# Editing a minibinder against a Leptospira helix-turn-helix protein

The starting design is a 90-residue minibinder that sets three helices and their connecting loops against a DNA-binding helix-turn-helix protein from Leptospira borgpetersenii.

Target: MGKESAQARKSITSSLNVNEVVQNIKDLLEKKKVFLQKSLKEENIAKELGLNLHQLSEIVNVEFGNNFPSLINQYRIEEAKKLLLDHPEKTTSEIGSRAGFSSKSTFYMEFKKFTGTNPNAYRRKKLKSEAAFNKNI

Starting binder: QLSFADLSPAEQVARYSAVYNLAYELFGDDVNEMLDEFARRYAEEHGLPPFDEDDEEDEDAEDERMMEILFRAAEAELEELERLRERRRR

A model of the two together, with the target as the first chain:
Amino acid sequence: MGKESAQARKSITSSLNVNEVVQNIKDLLEKKKVFLQKSLKEENIAKELGLNLHQLSEIVNVEFGNNFPSLINQYRIEEAKKLLLDHPEKTTSEIGSRAGFSSKSTFYMEFKKFTGTNPNAYRRKKLKSEAAFNKNI
Amino acid sequence: QLSFADLSPAEQVARYSAVYNLAYELFGDDVNEMLDEFARRYAEEHGLPPFDEDDEEDEDAEDERMMEILFRAAEAELEELERLRERRRR
Repeated sequence: MGKESAQARKSITSSLNVNEVVQNIKDLLEKKKVFLQKSLKEENIAKELGLNLHQLSEIVNVEFGNNFPSLINQYRIEEAKKLLLDHPEKTTSEIGSRAGFSSKSTFYMEFKKFTGTNPNAYRRKKLKSEAAFNKNI
Repeated sequence: QLSFADLSPAEQVARYSAVYNLAYELFGDDVNEMLDEFARRYAEEHGLPPFDEDDEEDEDAEDERMMEILFRAAEAELEELERLRERRRR
């Protein structure tokens, strides 16, 4: 099978710290929540992981199916969804800022991209659903 | 002339994503700031209220208006973004 040599080369490249890098990226996102940093740059994450920018970009594309800013925005939106419900007294702009967005415009568009609606409508619908559930019992 | 509001949800996401990816290609990690600057310039040019000052009075209609303005601002910059991209390829 002439393809085993190419497969072995891919396997060697894939085993070159790729699983460890993926886990380190997940730890940065899920444990340290680096997505909350408004000034987060892909180059700085690459340096922290001992990679150049091209290596990190390729791993994010291949292993996470995204580019770096979009991956970060995805985590920021999931956080914003929680913050909207946990802090009904805060404006949606403040929630976006607390989730790590430095731009109101990008927050609103990314929120629509991932949830299909705007932040105010999302909060109102979820809080209304919670109120209706509590009344049933 | 195609309005953002007339697009299906999937087309809205696709059009926004195309503009976002182009701006990312040109501005890298500054993409979010540049999209916000595009929206600010658009609002000033069209005599619209500064949209980052009305958070405490957010209504669904105002949010939808803001999202329409942000998309129109990004779309209006699309041709300029393409011209800058072509100049860099020289």

Binder helix 1 lays Y16 against target M109 and E110, and Y20 and Y24 against target P69. Helix 3 covers target K104, S105, Y108, M109 and K112 with its own M66, M67 and L70, while nearby acidic residues reach target T92, K112 and R124.

All structures and outcomes here are computed, not measured in an assay.

## Round 1: D58L and D63Y

Together, D58L and D63Y leave predicted binding about level, so the starting design remains the running best. Loop residue 58 trades its hydrogen bond to target T92 for contact with target Y108, and the helix 3 tyrosine reaches target P119. The changes may offset each other.

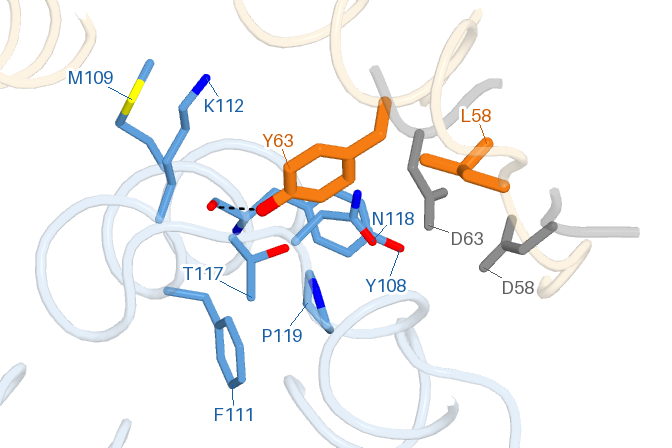
D58L and D63Y, with old side chains gray, new ones orange, and target residues including Y108, N118 and P119 blue. Dashes in these pictures mark polar contacts in a single prediction; only those that persist from model to model count as bonds in the text.

## Round 2: L70K

L70K, in helix 3, is predicted to bind worse and is dropped. Lysine hydrogen-bonds to target S105 but gives up the leucine's contact with target M109, suggesting that a charge is a poor substitute for nonpolar surface here.

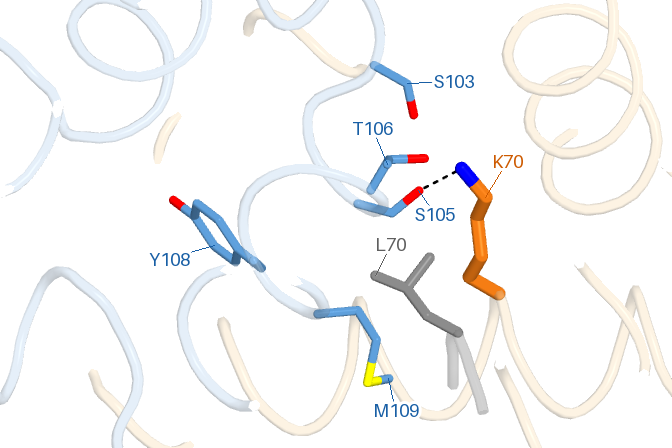
L70K beside target S105, Y108 and M109.

## Round 3: D55N and M67F

D55N with M67F makes little predicted difference, and neither is kept. The loop asparagine lets go of target T91 and S93, while the helix 3 phenylalanine retains target Y108 and K112 and adds M109. Their separate effects are unresolved.

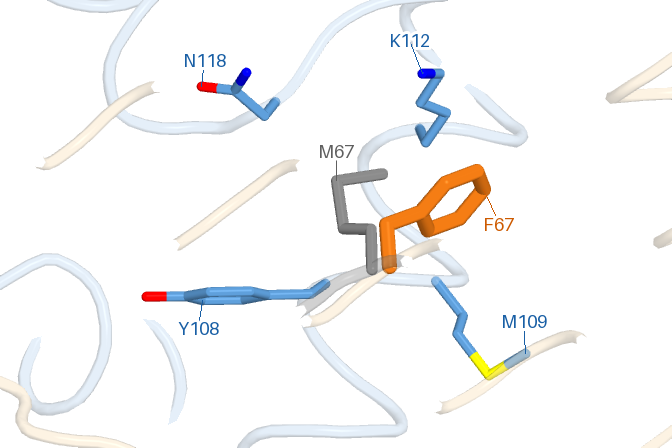
M67F near target Y108, M109 and K112.

## Round 4: E56R

Predicted binding hardly moves with the loop edit E56R, which is set aside. Arginine rests against target T91 as glutamate does, so charge seems unimportant here.

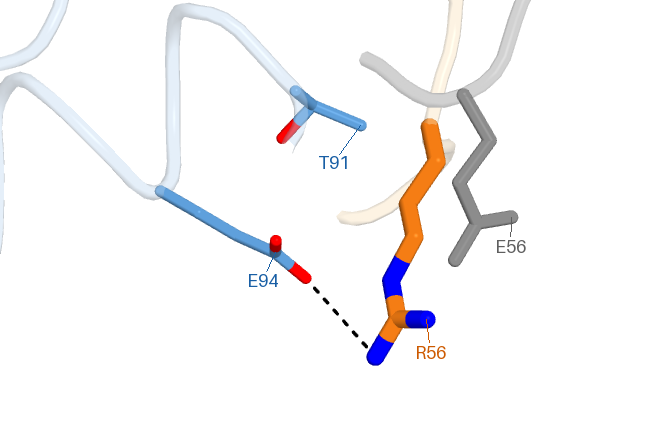
E56R with target T91 and E94.

## Round 5: E56V

E56V is predicted to bind about as well as the running best, which stands. Valine loses the contact with target T91, implying that this part of the loop contributes little.

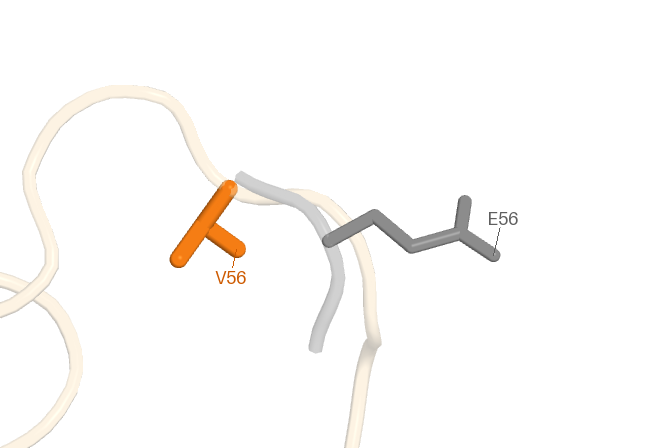
E56V, with the old binder overlaid on the new pose and no target residue near enough to draw.

## Round 6: M66A

M66A, in helix 3, brings a predicted gain and becomes the running best. Alanine keeps the methionine's contacts with target K104 and Y108, and now also touches target S105, hydrogen-bonding to it through the binder backbone. Removing bulk probably lets the helix settle closer.

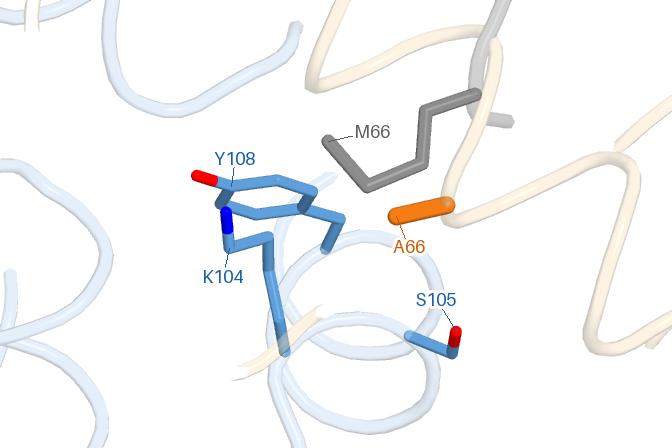
M66A among target K104, S105 and Y108.

## Round 7: L70F

With L70F the design is predicted to bind more weakly, so leucine stays. The ring touches target S105 but not M109, and binder A66 loses its hold on target S105. The added bulk may spoil the close seating of helix 3.

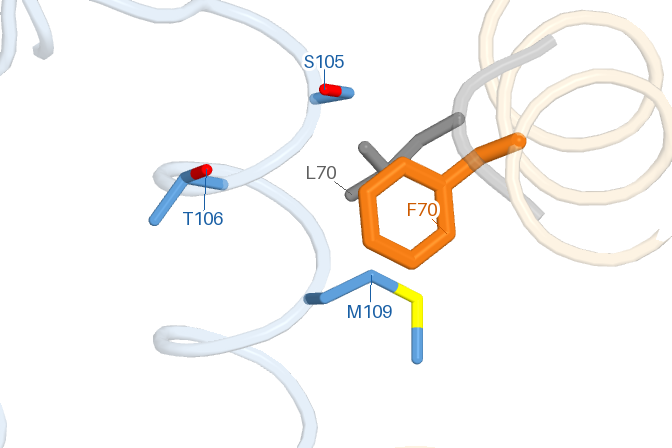
L70F next to target S105, T106 and M109.

## Round 8: D30E and L70V

The pair D30E and L70V gives essentially no predicted change and is not carried forward. In helix 2, glutamate loses the aspartate's salt bridge to target K41. Valine preserves contact with target S105 and M109, consistent with a compact aliphatic residue being enough at binder position 70.

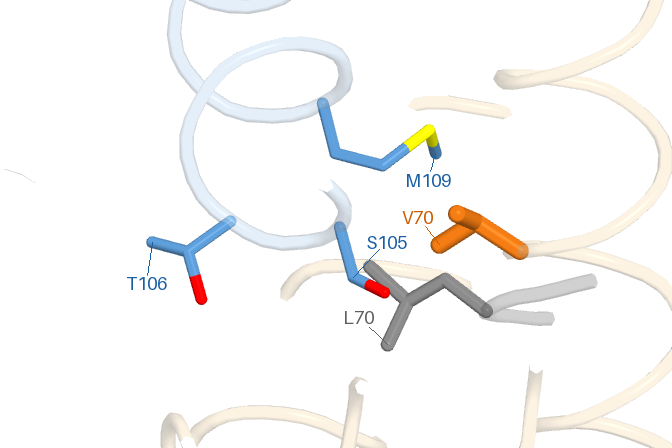
L70V facing target S105, T106 and M109.

## Round 9: Y20H

Y20H, in helix 1, causes a large predicted loss and is discarded. Tyrosine hydrogen-bonds to target N73, whereas histidine only grazes target S70 and E110. The smaller ring probably cannot fill the same space.

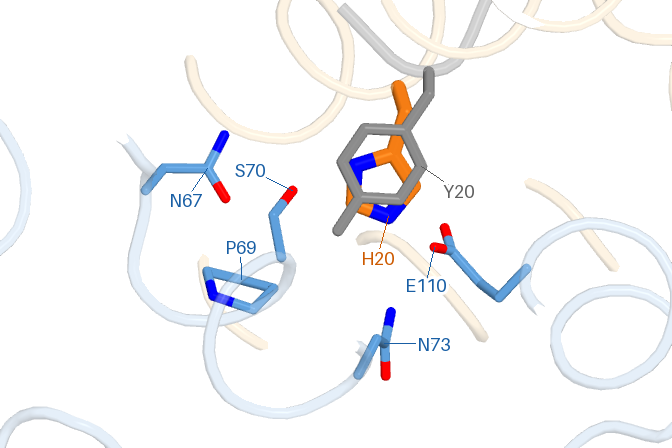
Y20H amid target P69, S70, N73 and E110.

## Round 10: D60W

D60W is predicted to bind worse, and aspartate is retained. The salt bridge from the start of helix 3 to target R124 disappears, and tryptophan finds no lasting partner. Charge pairing appears more useful here than hydrophobic area.

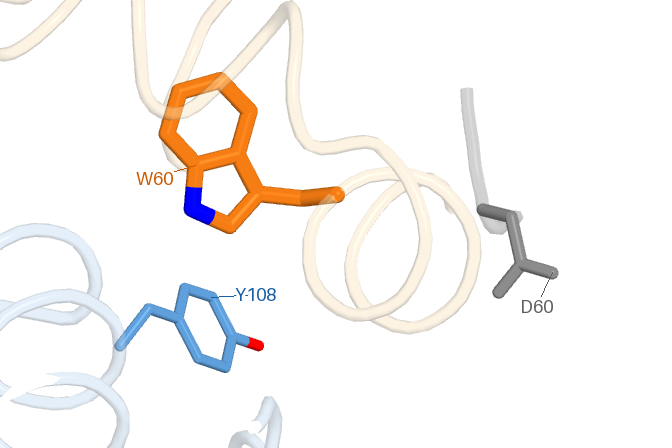
D60W with target Y108, the old binder overlaid on the new pose.

## Round 11: Y20Q

Y20Q is predicted to bind much more weakly and is rejected. Glutamine hydrogen-bonds to target E110 instead of N73. Taken with the histidine result, this suggests that a polar group alone cannot replace tyrosine's reach and broad ring.

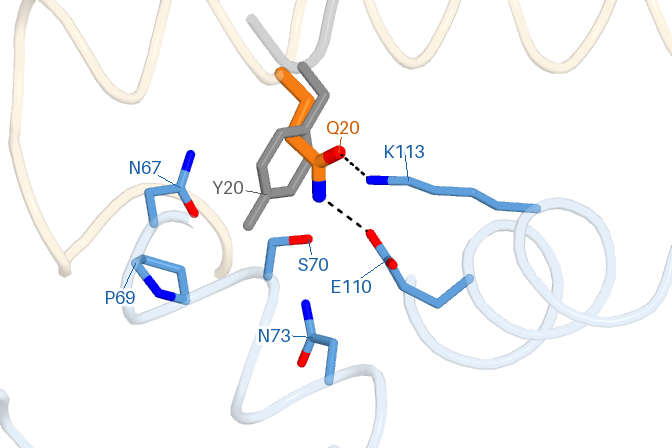
Y20Q near target P69, N73 and E110.

## Round 12: D63E

D63E yields a large predicted gain and joins M66A in the running best. Aspartate at this point hydrogen-bonds to target Y108 and N120. Glutamate bonds to target T92 and the N120 backbone while lying along target Y108 and P119.

The charge is unchanged, so the extra methylene likely places the carboxylate better. Neighbours in helix 3 also engage: binder E59 forms a salt bridge with target R123, and binder E64 a hydrogen bond with target N118.

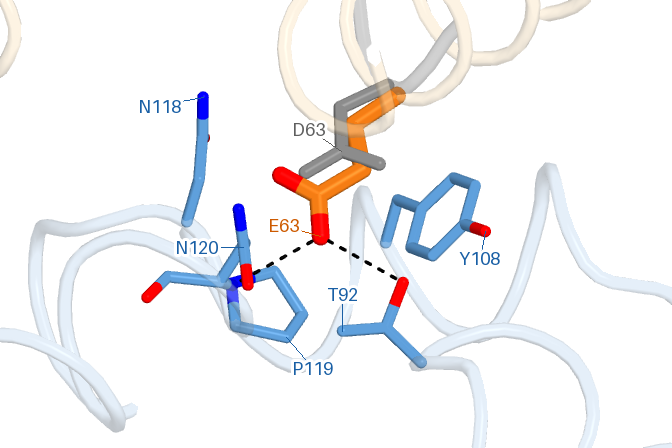
D63E among target T92, Y108, P119 and N120.

## Round 13: M67L

A large predicted loss follows M67L, so methionine stays. Leucine still meets target Y108 and M109 but no longer K112. Although similarly hydrophobic, the shorter, branched side chain apparently cannot span this patch.

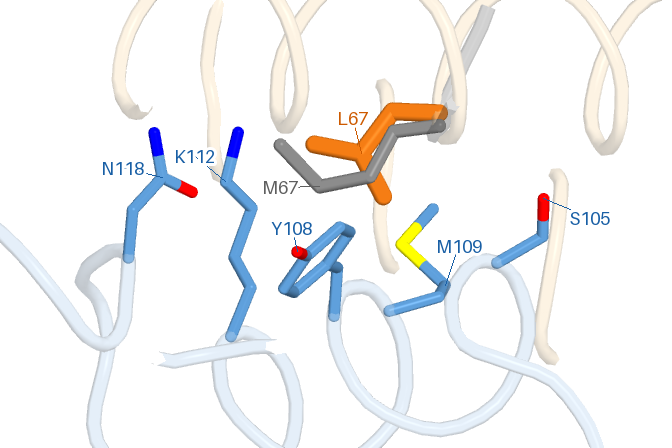
M67L beside target Y108, M109 and K112.

## Round 14: A39R

A39R, in helix 2, is predicted to bind far worse and is dropped. Alanine just brushes target S105. Arginine gains a hydrogen bond to target T106, but binder N32 loses its bond to target N73. A long, charged side chain may disturb the surrounding fit.

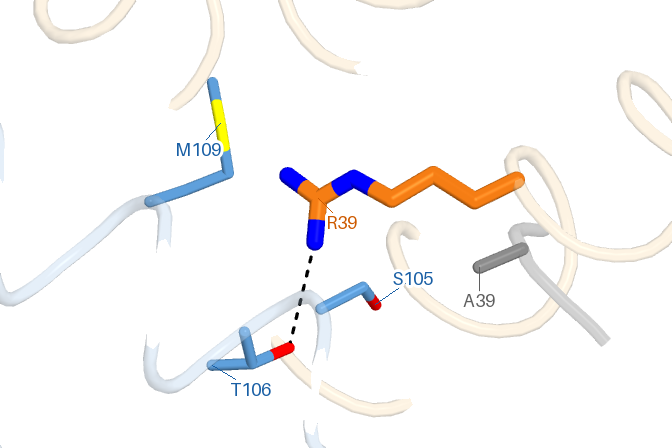
A39R with target S105, T106 and M109.

## Round 15: F71K and A74M

With F71K and A74M, both in helix 3, the design is predicted to bind more tightly, and both enter the running best. Lysine touches target M109 as phenylalanine does, and position 74 has no stable contact before or after, so local contacts do not explain the gain.

In helix 1, binder Y20 picks up target P69, and binder N21 and Y24 hydrogen-bond to target N67 and E42 respectively, though other contacts lapse. Neither edit can be credited alone.

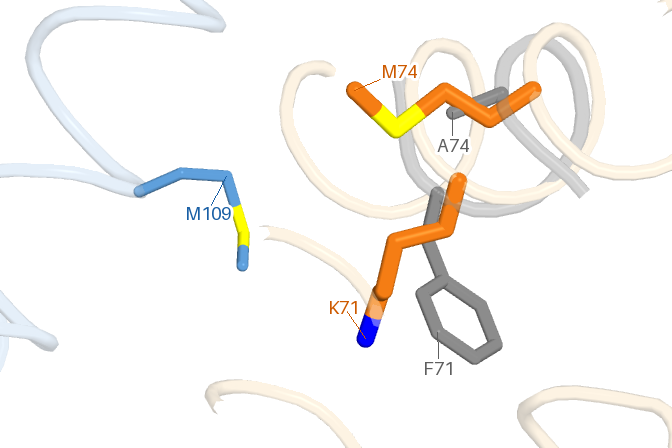
F71K and A74M with target M109.

## Round 16: Y24Q and M67F

Combining Y24Q and M67F produces a large predicted loss, and neither is kept. In helix 1, glutamine stays against target P69 but lacks the tyrosine's hydrogen bond to target E42. Phenylalanine loses target Y108. The tolerance of M67F in round 3 points toward Y24Q, but the background differs, so either edit could be responsible.

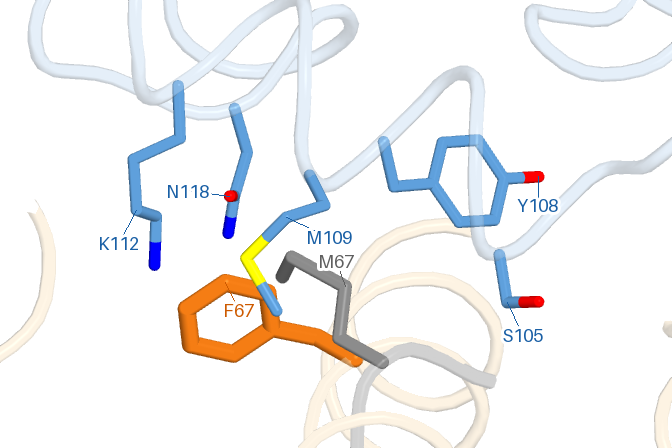
M67F alongside target Y108, M109 and K112.

## Round 17: L70W

L70W gives a predicted loss, leaving the running best unchanged. Leucine now touches only target S105, and tryptophan adds target M109, so its own contacts do not account for the result. As with phenylalanine, bulk may be the trouble.

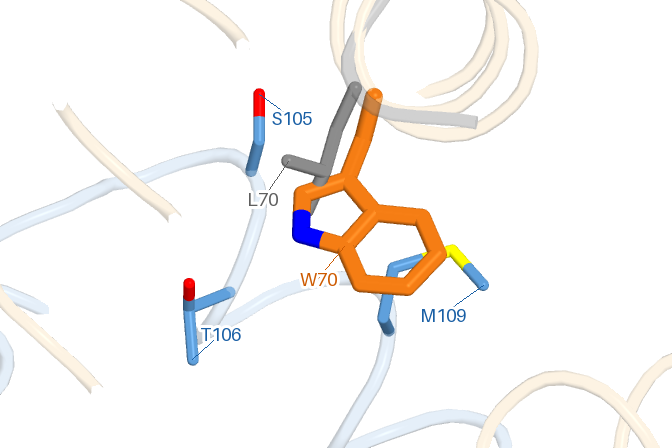
L70W near target S105, T106 and M109.

## The final design: D63E, M66A, F71K and A74M

The overall best carries these four edits and is predicted to bind far better than the start, with a confidently modelled interface.

Final binder: QLSFADLSPAEQVARYSAVYNLAYELFGDDVNEMLDEFARRYAEEHGLPPFDEDDEEDEDAEEERAMEILKRAMEAELEELERLRERRRR

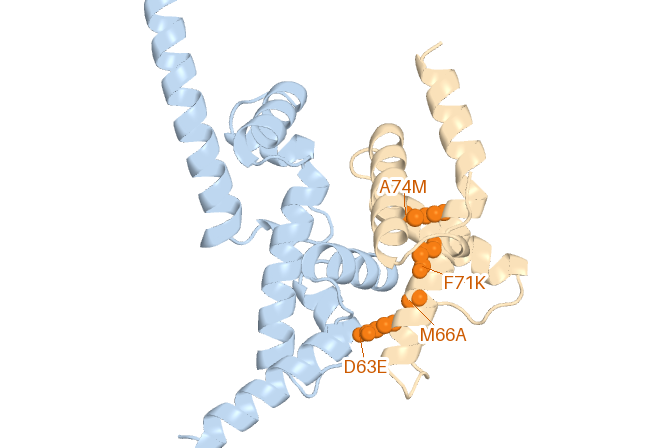
The final complex, target pale blue and binder pale orange, with the D63E, M66A, F71K and A74M side chains as orange spheres.

## What this target wants

The predictions favor a closely seated helix 3 over target K104 to K112, with a small alanine at binder position 66, a long, flexible methionine at 67 and a compact aliphatic residue at 70. They also favor well-placed acids: glutamate at binder 63, reaching target T92 and N120, and aspartate at binder 60, opposite target R124.

On helix 1, they favor tyrosine at 20 and, less certainly, at 24. Binder K71 and M74 are supported only as a pair, while loop position 56 looks permissive.

The binder changes to avoid are lysine or large aromatics at 70, leucine at 67, tryptophan at 60, arginine at 39, and shorter polar residues at 20. Several of these make a new hydrogen bond yet are predicted to bind worse, so each added contact has to be weighed against the fit it disturbs.